# Substitutions in a nanobody directed at a YokE-like PH domain

The target is the YokE-like PH domain-containing protein of Haloferax sulfurifontis.

Target sequence: MPSEEVQFSTDETFKYGGDEYHVYVTNDRFILYMERGLVRSKDDVQSWNLENIEKTDFEERGTVRKKGVLRLEMSNNRAIDLKGGAEDTKTVYQNMMQFIQ

Starting nanobody (VHH), numbered sequentially along the chain: QVQLVESGGGSVQAGGSLRLSCAASGYTSGILAVAWFRQAPGKGDERVAVILPVIGVINYADSVKGRFTISQDNAKNTVYLQMNSLKPEDTALYYCASVYSDDDSSEYENWGQGTQVTVSS

Co-folded model of the target and the binder:
């Protein structure tokens, strides 16, 4: 197997569970990373295997300053929602589609 | 499960250098992050440095920025902490921990026993 490498990442942050994260997508995983300095390590980084993502949905809201919601549905019937600017969130969605097909 | 073993601790005069090693064995392919922590007498744990090898992120505590460098050697499953310009306040038990991430988990799950660093003035 080739080494795990980042295929896509964001400079912008996205809201997940009340906190803001940068997104990294590798050939194997979908990763959320929040820089908190070194005060606490819990919830600084979270990841999900791409093979466990069954469905990806994207929704825009608003008319002028549009917001985006990206939903990833997991094989264990759980889902995660990422929220951000519509264009930024759409870009994440479009990049995700290349890895979950 | 992953096992972590620290080494490289010792005594050094202020201004000196030490290199700590955190060697990982067992199922290492799923490691998302490795961090160095330290515990000084009478203080709580402080996360000193962290590396997320896959995404290339490295972070340091403000107290060690510019003096400590975290790095890795994937062939040896080892993470290093190069400590330069050491100060007496760097005296602590240094230990490493790793994070595996499978759906919904981001907690440090594997901890080493620690290696003592003592910096004398």
């Amino acid at each position: 197997m080739p080494s795990e490498e980042v295929q896509f990442s964001t400079d912008e942050t996205f809201k997940y569970g009340g906190d803001e994260y940068h997104v990294y997508v590798t050939n194997d995983r979908f990763i959320l990373y929040m820089e908190r300095g070194l005060v606490r390590s819990k919830d600084d980084v979270q990841s999900w295997n791409l093979e466990n993502i069954e469905k990806t949905d994207f929704e825009e809201r608003g008319t002028v300053r549009k917001k985006g919601v990206l939903r990833l549905e997991m094989s264990n019937n759980r889902a995660i929602d990422l929220k951000g600017g519509a264009e930024d969130t759409k870009t994440v969605y479009q990049n995700m589609m290349q890895f979950i097909q | 499960q992953v096992q972590l073993v620290e080494s490289g601790g010792g005594s050094v005069q202020a201004g000196g250098s030490l290199r700590l090693s955190c060697a990982a064995s067992g199922y290492t392919s799923g490691i998302l992050a490795v961090a160095w922590f330290r515990q000084a007498p009478g203080k709580g744990d402080e996360r000193v440095a962290v590396i997320l090898p896959v995404i290339g992120v490295i972070n340091y505590a403000d107290s060690v920025k510019g003096r400590f460098t975290i790095s890795q050697d994937n062939a040896k499953n080892t993470v290093y902490l190069q400590m330069n310009s050491l100060k007496p306040e760097d005296t602590a038990l240094y230990y490493c921990a790793s994070v595996y991430s499978d759906d919904d988990s981001s907690e440090y799950e594997n901890w080493g026993q620690g290696t003592q660093v003592t910096v004398s003035s």

All structures and binding outcomes described here come from prediction rather than measurement.

## 1. S101D

The CDR3 substitution S101D lowers predicted affinity relative to the starting design, which is retained. Binder S101 forms a hydrogen bond with target S47, whereas the mutant cannot be placed reliably on the target. A charge may be hard to accommodate here in this background, but without a dependable structure the cause remains open.

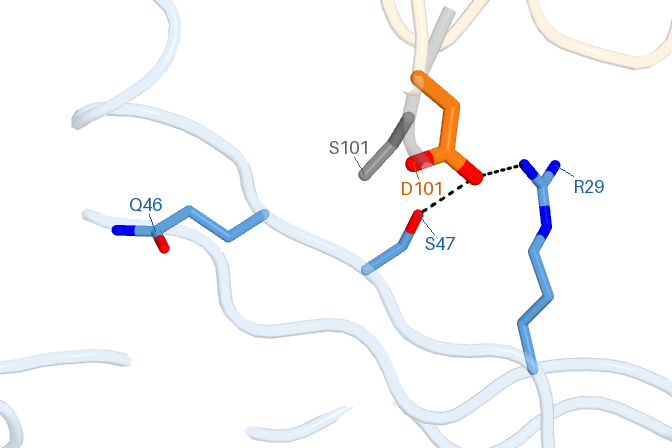
S101D near target R29, Q46 and S47, with the old side chain in gray, the new one in orange and target residues in blue. Each close-up shows one of several predicted models, with close polar atoms joined by dashes; the text follows the consensus of the predictions, so the two can differ.

## 2. V57K and S106N

The calculation favors V57K in CDR2 combined with S106N in CDR3. Binder K57 lies against target Y33, as the valine did. At binder position 106, asparagine gives up the serine's hydrogen bonds to the backbone of target D43 and V45, stays against Q46 and adds contact with K42. Elsewhere, binder I31 gains a backbone hydrogen bond to target R29, and binder R47 engages target R40 and the V39 backbone. The benefit cannot be assigned to either substitution alone, and both are carried forward.

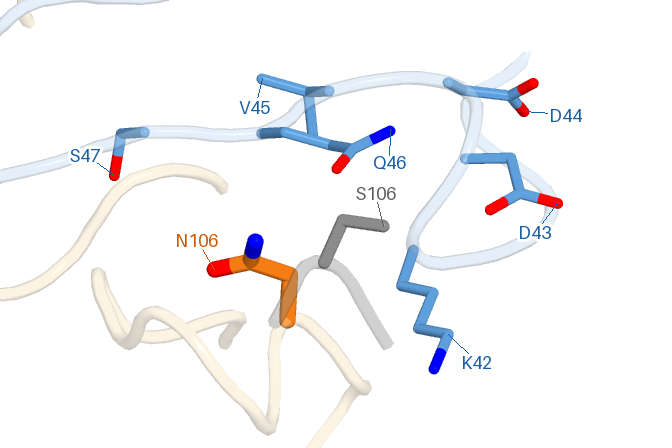
S106N beside the target segment from K42 to S47.

## 3. L32V and Y108W

Predicted affinity is essentially unchanged by L32V in CDR1 together with Y108W in CDR3. The shorter V32 still meets target V45 and S47 but no longer reaches target I31. Binder Y108 rests on target V39 and hydrogen-bonds to its backbone, while tryptophan only grazes that loop. New contacts from binder D102 to target S47, W48 and N49 may offset these losses. Neither substitution is kept.

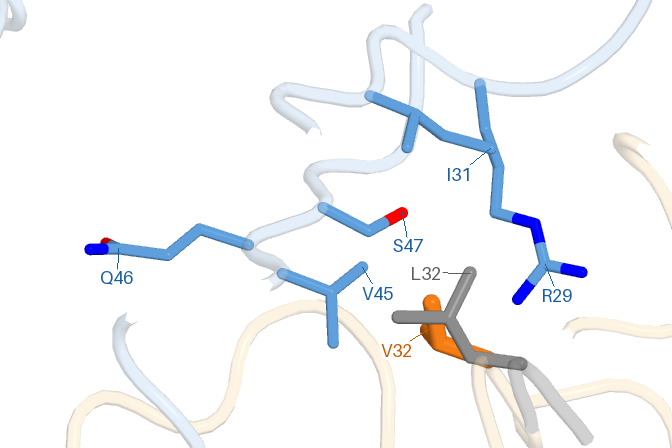
L32V with target R29, I31, V45, Q46 and S47.

## 4. S29P and L52I

The mutant carrying S29P in CDR1 and L52I in CDR2 is computed to bind about as well as the best design so far. Binder position 29 is at the margin of the interface with either residue. I52 preserves the leucine's contacts with target Y33 and V45, suggesting that this nonpolar patch accepts either isomer. Small gains around target Q46 and S47 accompany losses at R29 and K42, and the pair is set aside.

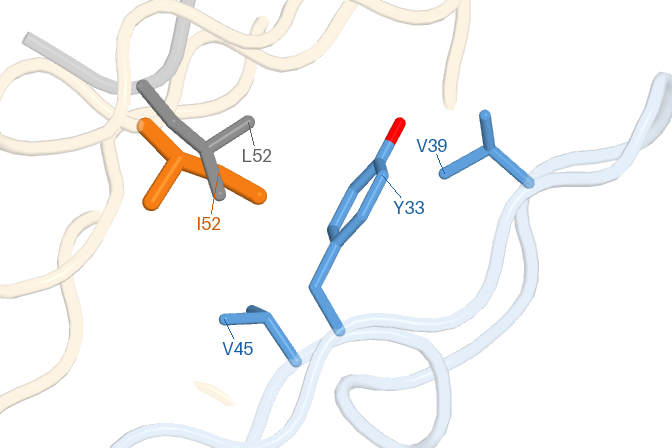
L52I with target Y33, V39 and V45.

## 5. V99L

With V99L in CDR3, predicted affinity is higher. The valine has no persistent contact with the target, whereas leucine, longer by one carbon, reaches target S41. The added reach plausibly fills space beside the target loop. The gain comes despite the loss of hydrogen bonds from binder I31 and R47 and of the contact between binder L32 and target S47. V99L joins the best design so far.

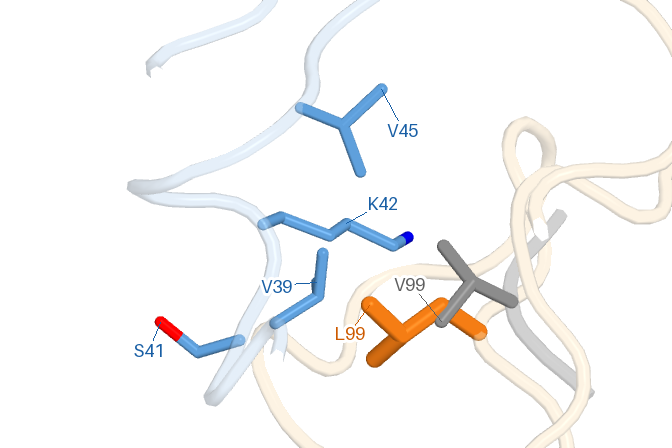
V99L with target V39, S41, K42 and V45.

## 6. D104G

D104G in CDR3 is neither favored nor disfavored by the calculation. The aspartate makes no lasting target contact in this background. In the mutant, binder G104 and D103 both form main-chain hydrogen bonds with target S47, while binder V50 loses touch with target L38. Glycine may permit this backbone pairing at the cost of a more flexible loop. D104 is retained.

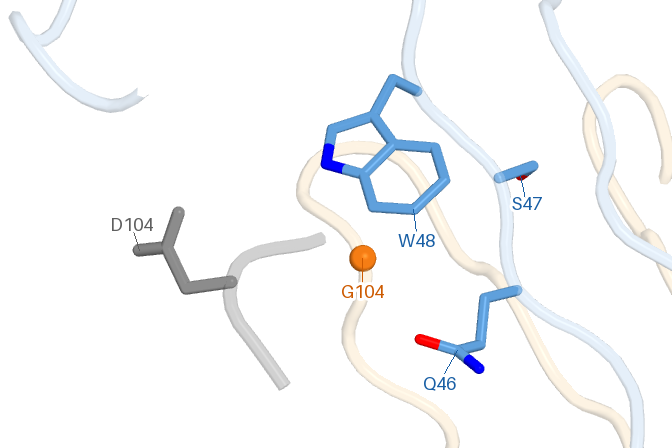
D104G with target Q46, S47 and W48, the previous binder superposed on the new pose.

## 7. I55S and D103G

Predicted affinity is far lower when I55S in CDR2 is paired with D103G in CDR3, and neither is kept. Binder I55 sits against target V6, Y24 and Y33, whereas binder D103 has no stable partner. No reliable complex emerges for the mutant. Placing a small polar residue on an aliphatic and aromatic surface is a likely cause, although a loosening of CDR3 by glycine cannot be excluded.

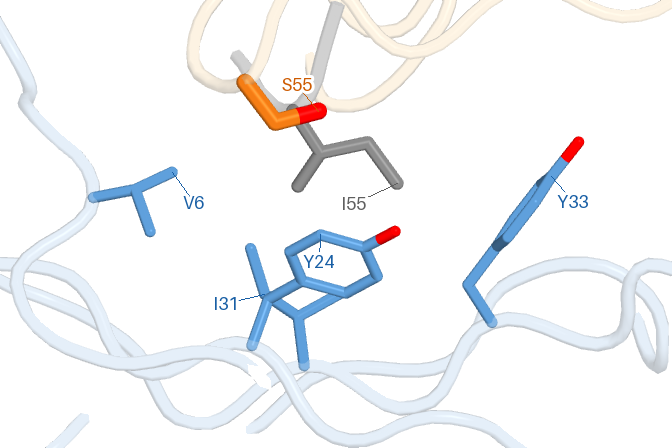
I55S with target V6, Y24, I31 and Y33.

## 8. I55L

I55L leaves predicted affinity about where it was. Leucine keeps the contacts with target Y24 and Y33 and exchanges target V6 for I31. Binder K57 gains a hydrogen bond to target Y24, and the backbone of binder I31 regains one to target R29. One set of hydrophobic contacts appears to replace another of similar value, and I55 stays.

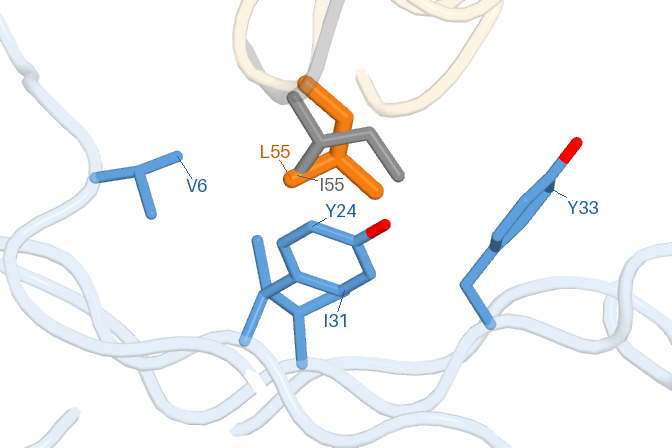
I55L with target V6, Y24, I31 and Y33.

## 9. S29P

On its own, S29P is favored by the calculation and is carried forward. The serine only brushes target R29 and the proline has no steady contact, so the effect is probably indirect. Hydrogen bonds appear between the binder I31 backbone and target R29, and between binder S101 and target S47. Proline restricts the backbone and may hold CDR1 in a useful conformation. Any such benefit depends on context, since mutant 4, which also carries L52I and lacks V99L, shows no gain.

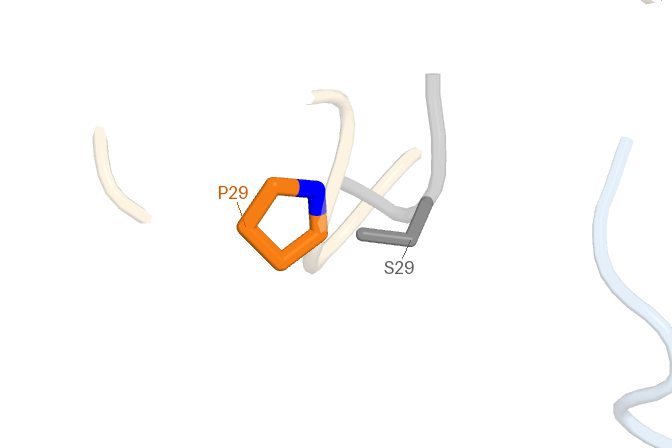
S29P in the binder, with no target residue near enough to be shown.

## 10. V50P and Y108F

The combination of V50P in CDR2 and Y108F in CDR3 has lower predicted affinity and is dropped. Binder P50 still contacts target L38 and V39. Binder F108 stays against target V39 and R40 but, lacking the hydroxyl, makes no hydrogen bond to the V39 backbone. The salt bridge from binder K57 to target E35 and the hydrogen bond from binder S101 to target S47 also disappear. These polar losses could explain the decline, though the two substitutions are not separated.

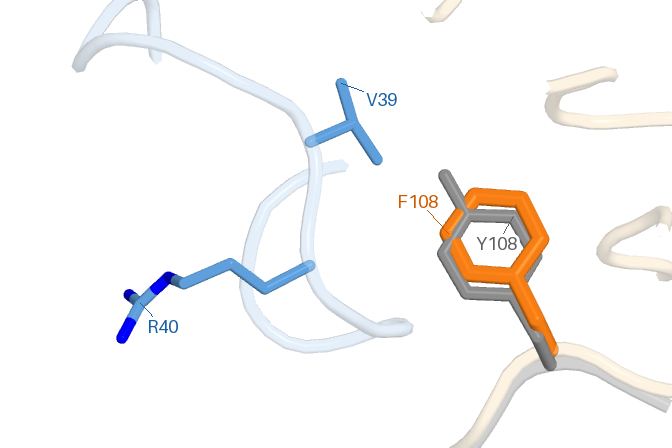
Y108F with target V39 and R40.

## 11. I55L

In the background that now includes P29, I55L again makes no appreciable difference to predicted affinity. Isoleucine here spans target V6, Y24, I31 and Y33, and leucine covers all but V6. Binder K57 trades its salt bridge with target E35 for a hydrogen bond to Y24. Hydrophobic bulk seems to matter more at position 55 than the exact branching. The best design so far is unchanged.

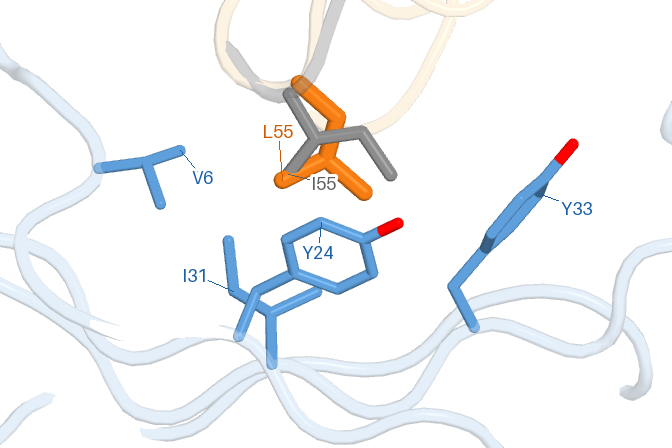
I55L among target V6, Y24, I31 and Y33.

## 12. S101D

Introduced into the best design so far, S101D is neutral in the calculation. Aspartate maintains the hydrogen bond to target S47 and adds a salt bridge with target R29, while binder D102 pairs with target K42. The cost of stripping water from these charges may cancel their attraction. The contrast with mutant 1 shows that the same substitution can fare differently as the surrounding sequence changes. S101 is retained.

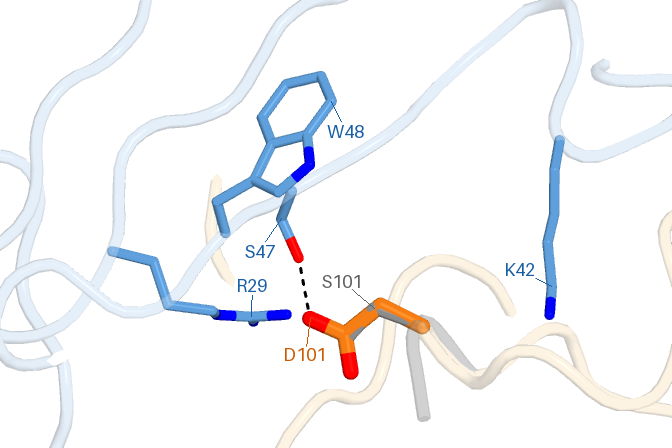
S101D with target R29, K42, S47 and W48.

## 13. L32T

L32T is strongly disfavored by the calculation and is not adopted. Binder L32 lies against target K42, V45 and Q46, and threonine retains only V45. A shorter, partly polar side chain probably covers this surface poorly. The similarly sized valine is tolerated in mutant 3, but it is wholly nonpolar and appears there with Y108W in an earlier background.

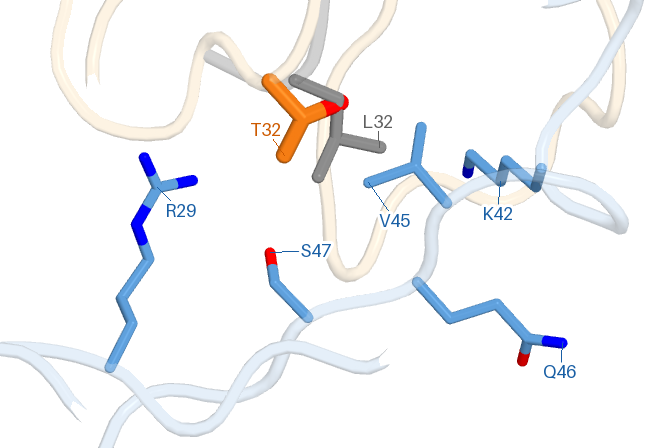
L32T with target R29, K42, V45, Q46 and S47.

## 14. L32I

Predicted affinity falls sharply with L32I, so leucine stays. Isoleucine contacts target I31 and V45 but loses K42 and Q46, and a new hydrogen bond from binder N59 to target Y33 does not compensate. Because size and hydrophobicity are nearly constant, shape is the likely cause. Isoleucine and threonine both branch next to the backbone, which this background may not accommodate. Valine shares that branching, so mutant 3 cautions against a general rule.

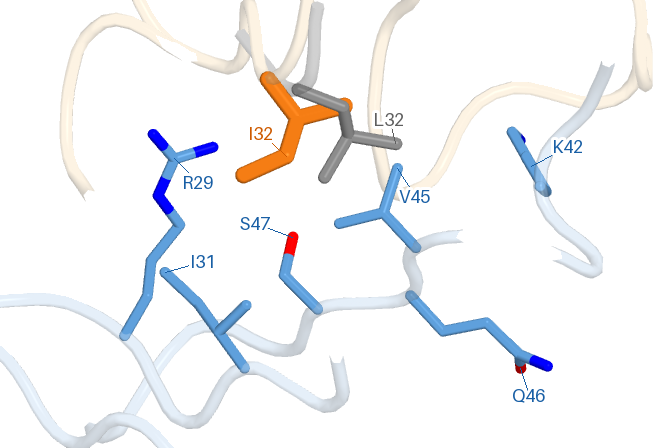
L32I with target R29, I31, K42, V45, Q46 and S47.

## 15. S101I

The S101I mutant has much lower predicted affinity and is discarded. Serine fits against target S47 and hydrogen-bonds to it, whereas isoleucine only skims target R29, S47 and N49. A bulky hydrocarbon offers these polar residues no side-chain bonding partner. Together with mutant 12, this suggests that the hydrogen bond to target S47 is worth preserving.

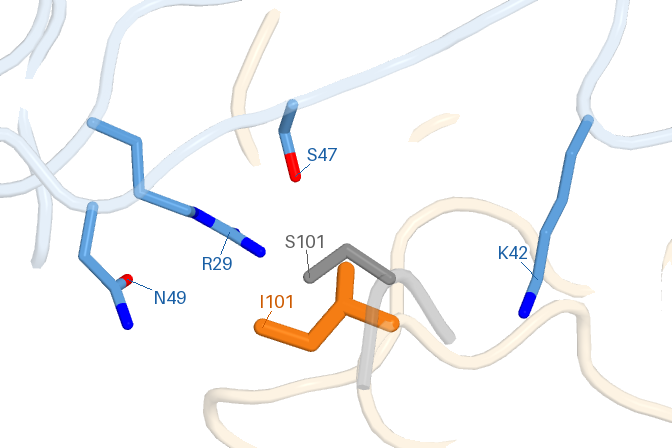
S101I with target R29, K42, S47 and N49.

## 16. N106I

The calculation disfavors N106I. In the best design so far, binder N106 hydrogen-bonds to target S41, rests against K42 and pairs with the K42 backbone through its own. Isoleucine replaces all of this with a nonpolar contact to target V45, and binder V50 parts from target L38. The target loop appears better served by a polar residue here, and N106 is kept.

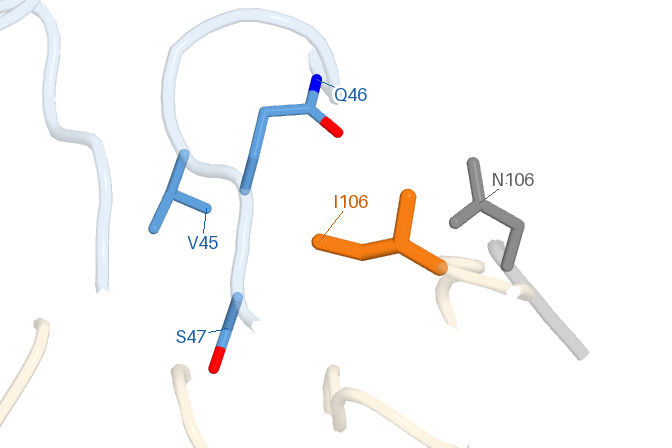
N106I with target V45, Q46 and S47, the previous binder superposed on the new pose.

## 17. Y108P

Y108P causes a large drop in predicted affinity and is not carried forward. Tyrosine lies against target V39 and R40 and bonds to the V39 backbone, while proline makes no sustained contact. The aromatic replacements in mutants 3 and 10 fare better, albeit alongside other substitutions. Loss of the aromatic ring is therefore a plausible cause, and proline may also distort CDR3.

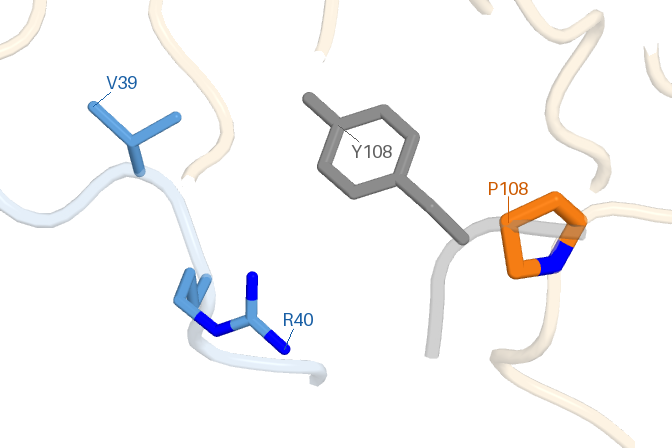
Y108P with target V39 and R40.

## Final design and target preferences

The best design overall carries S29P, V57K, V99L and S106N. Its predicted affinity is far higher than that of the starting nanobody, and its interface is modelled with confidence.

Final sequence: QVQLVESGGGSVQAGGSLRLSCAASGYTPGILAVAWFRQAPGKGDERVAVILPVIGKINYADSVKGRFTISQDNAKNTVYLQMNSLKPEDTALYYCASLYSDDDSNEYENWGQGTQVTVSS

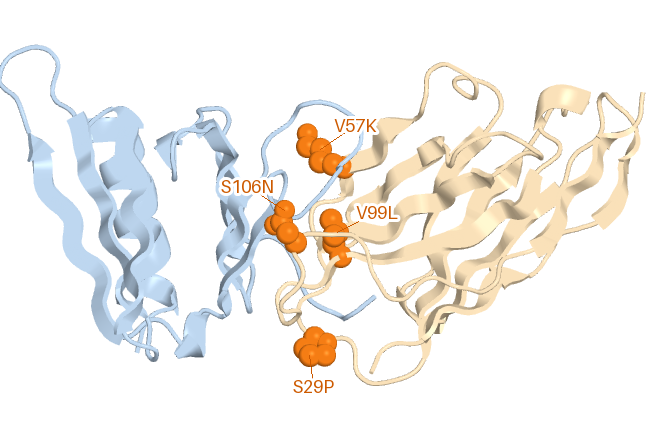
The final complex, with the target in pale blue, the binder in pale orange and side chains that differ from the start as orange spheres.

The predictions favor sizeable aliphatic side chains against the target's strands. Binder I55 covers target Y24, I31 and Y33 along with nearby V6, and leucine serves about equally well. Binder L52 adds contact with target Y33, V39 and V45. Binder position 32 is more selective, with leucine strongly preferred over isoleucine or threonine against target K42, V45 and Q46.

Along the target stretch from E35 to S47, the predictions favor close packing combined with polar bonds. This means leucine at binder position 99 to reach target S41, asparagine at 106 to engage target S41 and K42, and an aromatic residue at 108, with tyrosine also bonding to the target V39 backbone. Binder position 101 suits a small polar partner for target S47. Binder K57 pairs with target E35, though its contribution is not isolated, and binder P29 appears to help indirectly.

The calculations argue against isoleucine at binder positions 101 and 106, proline at 108 and, less certainly, a small polar residue at 55. Extra hydrogen bonds or salt bridges do not by themselves raise predicted affinity, and a substitution is best reassessed whenever the rest of the binder changes.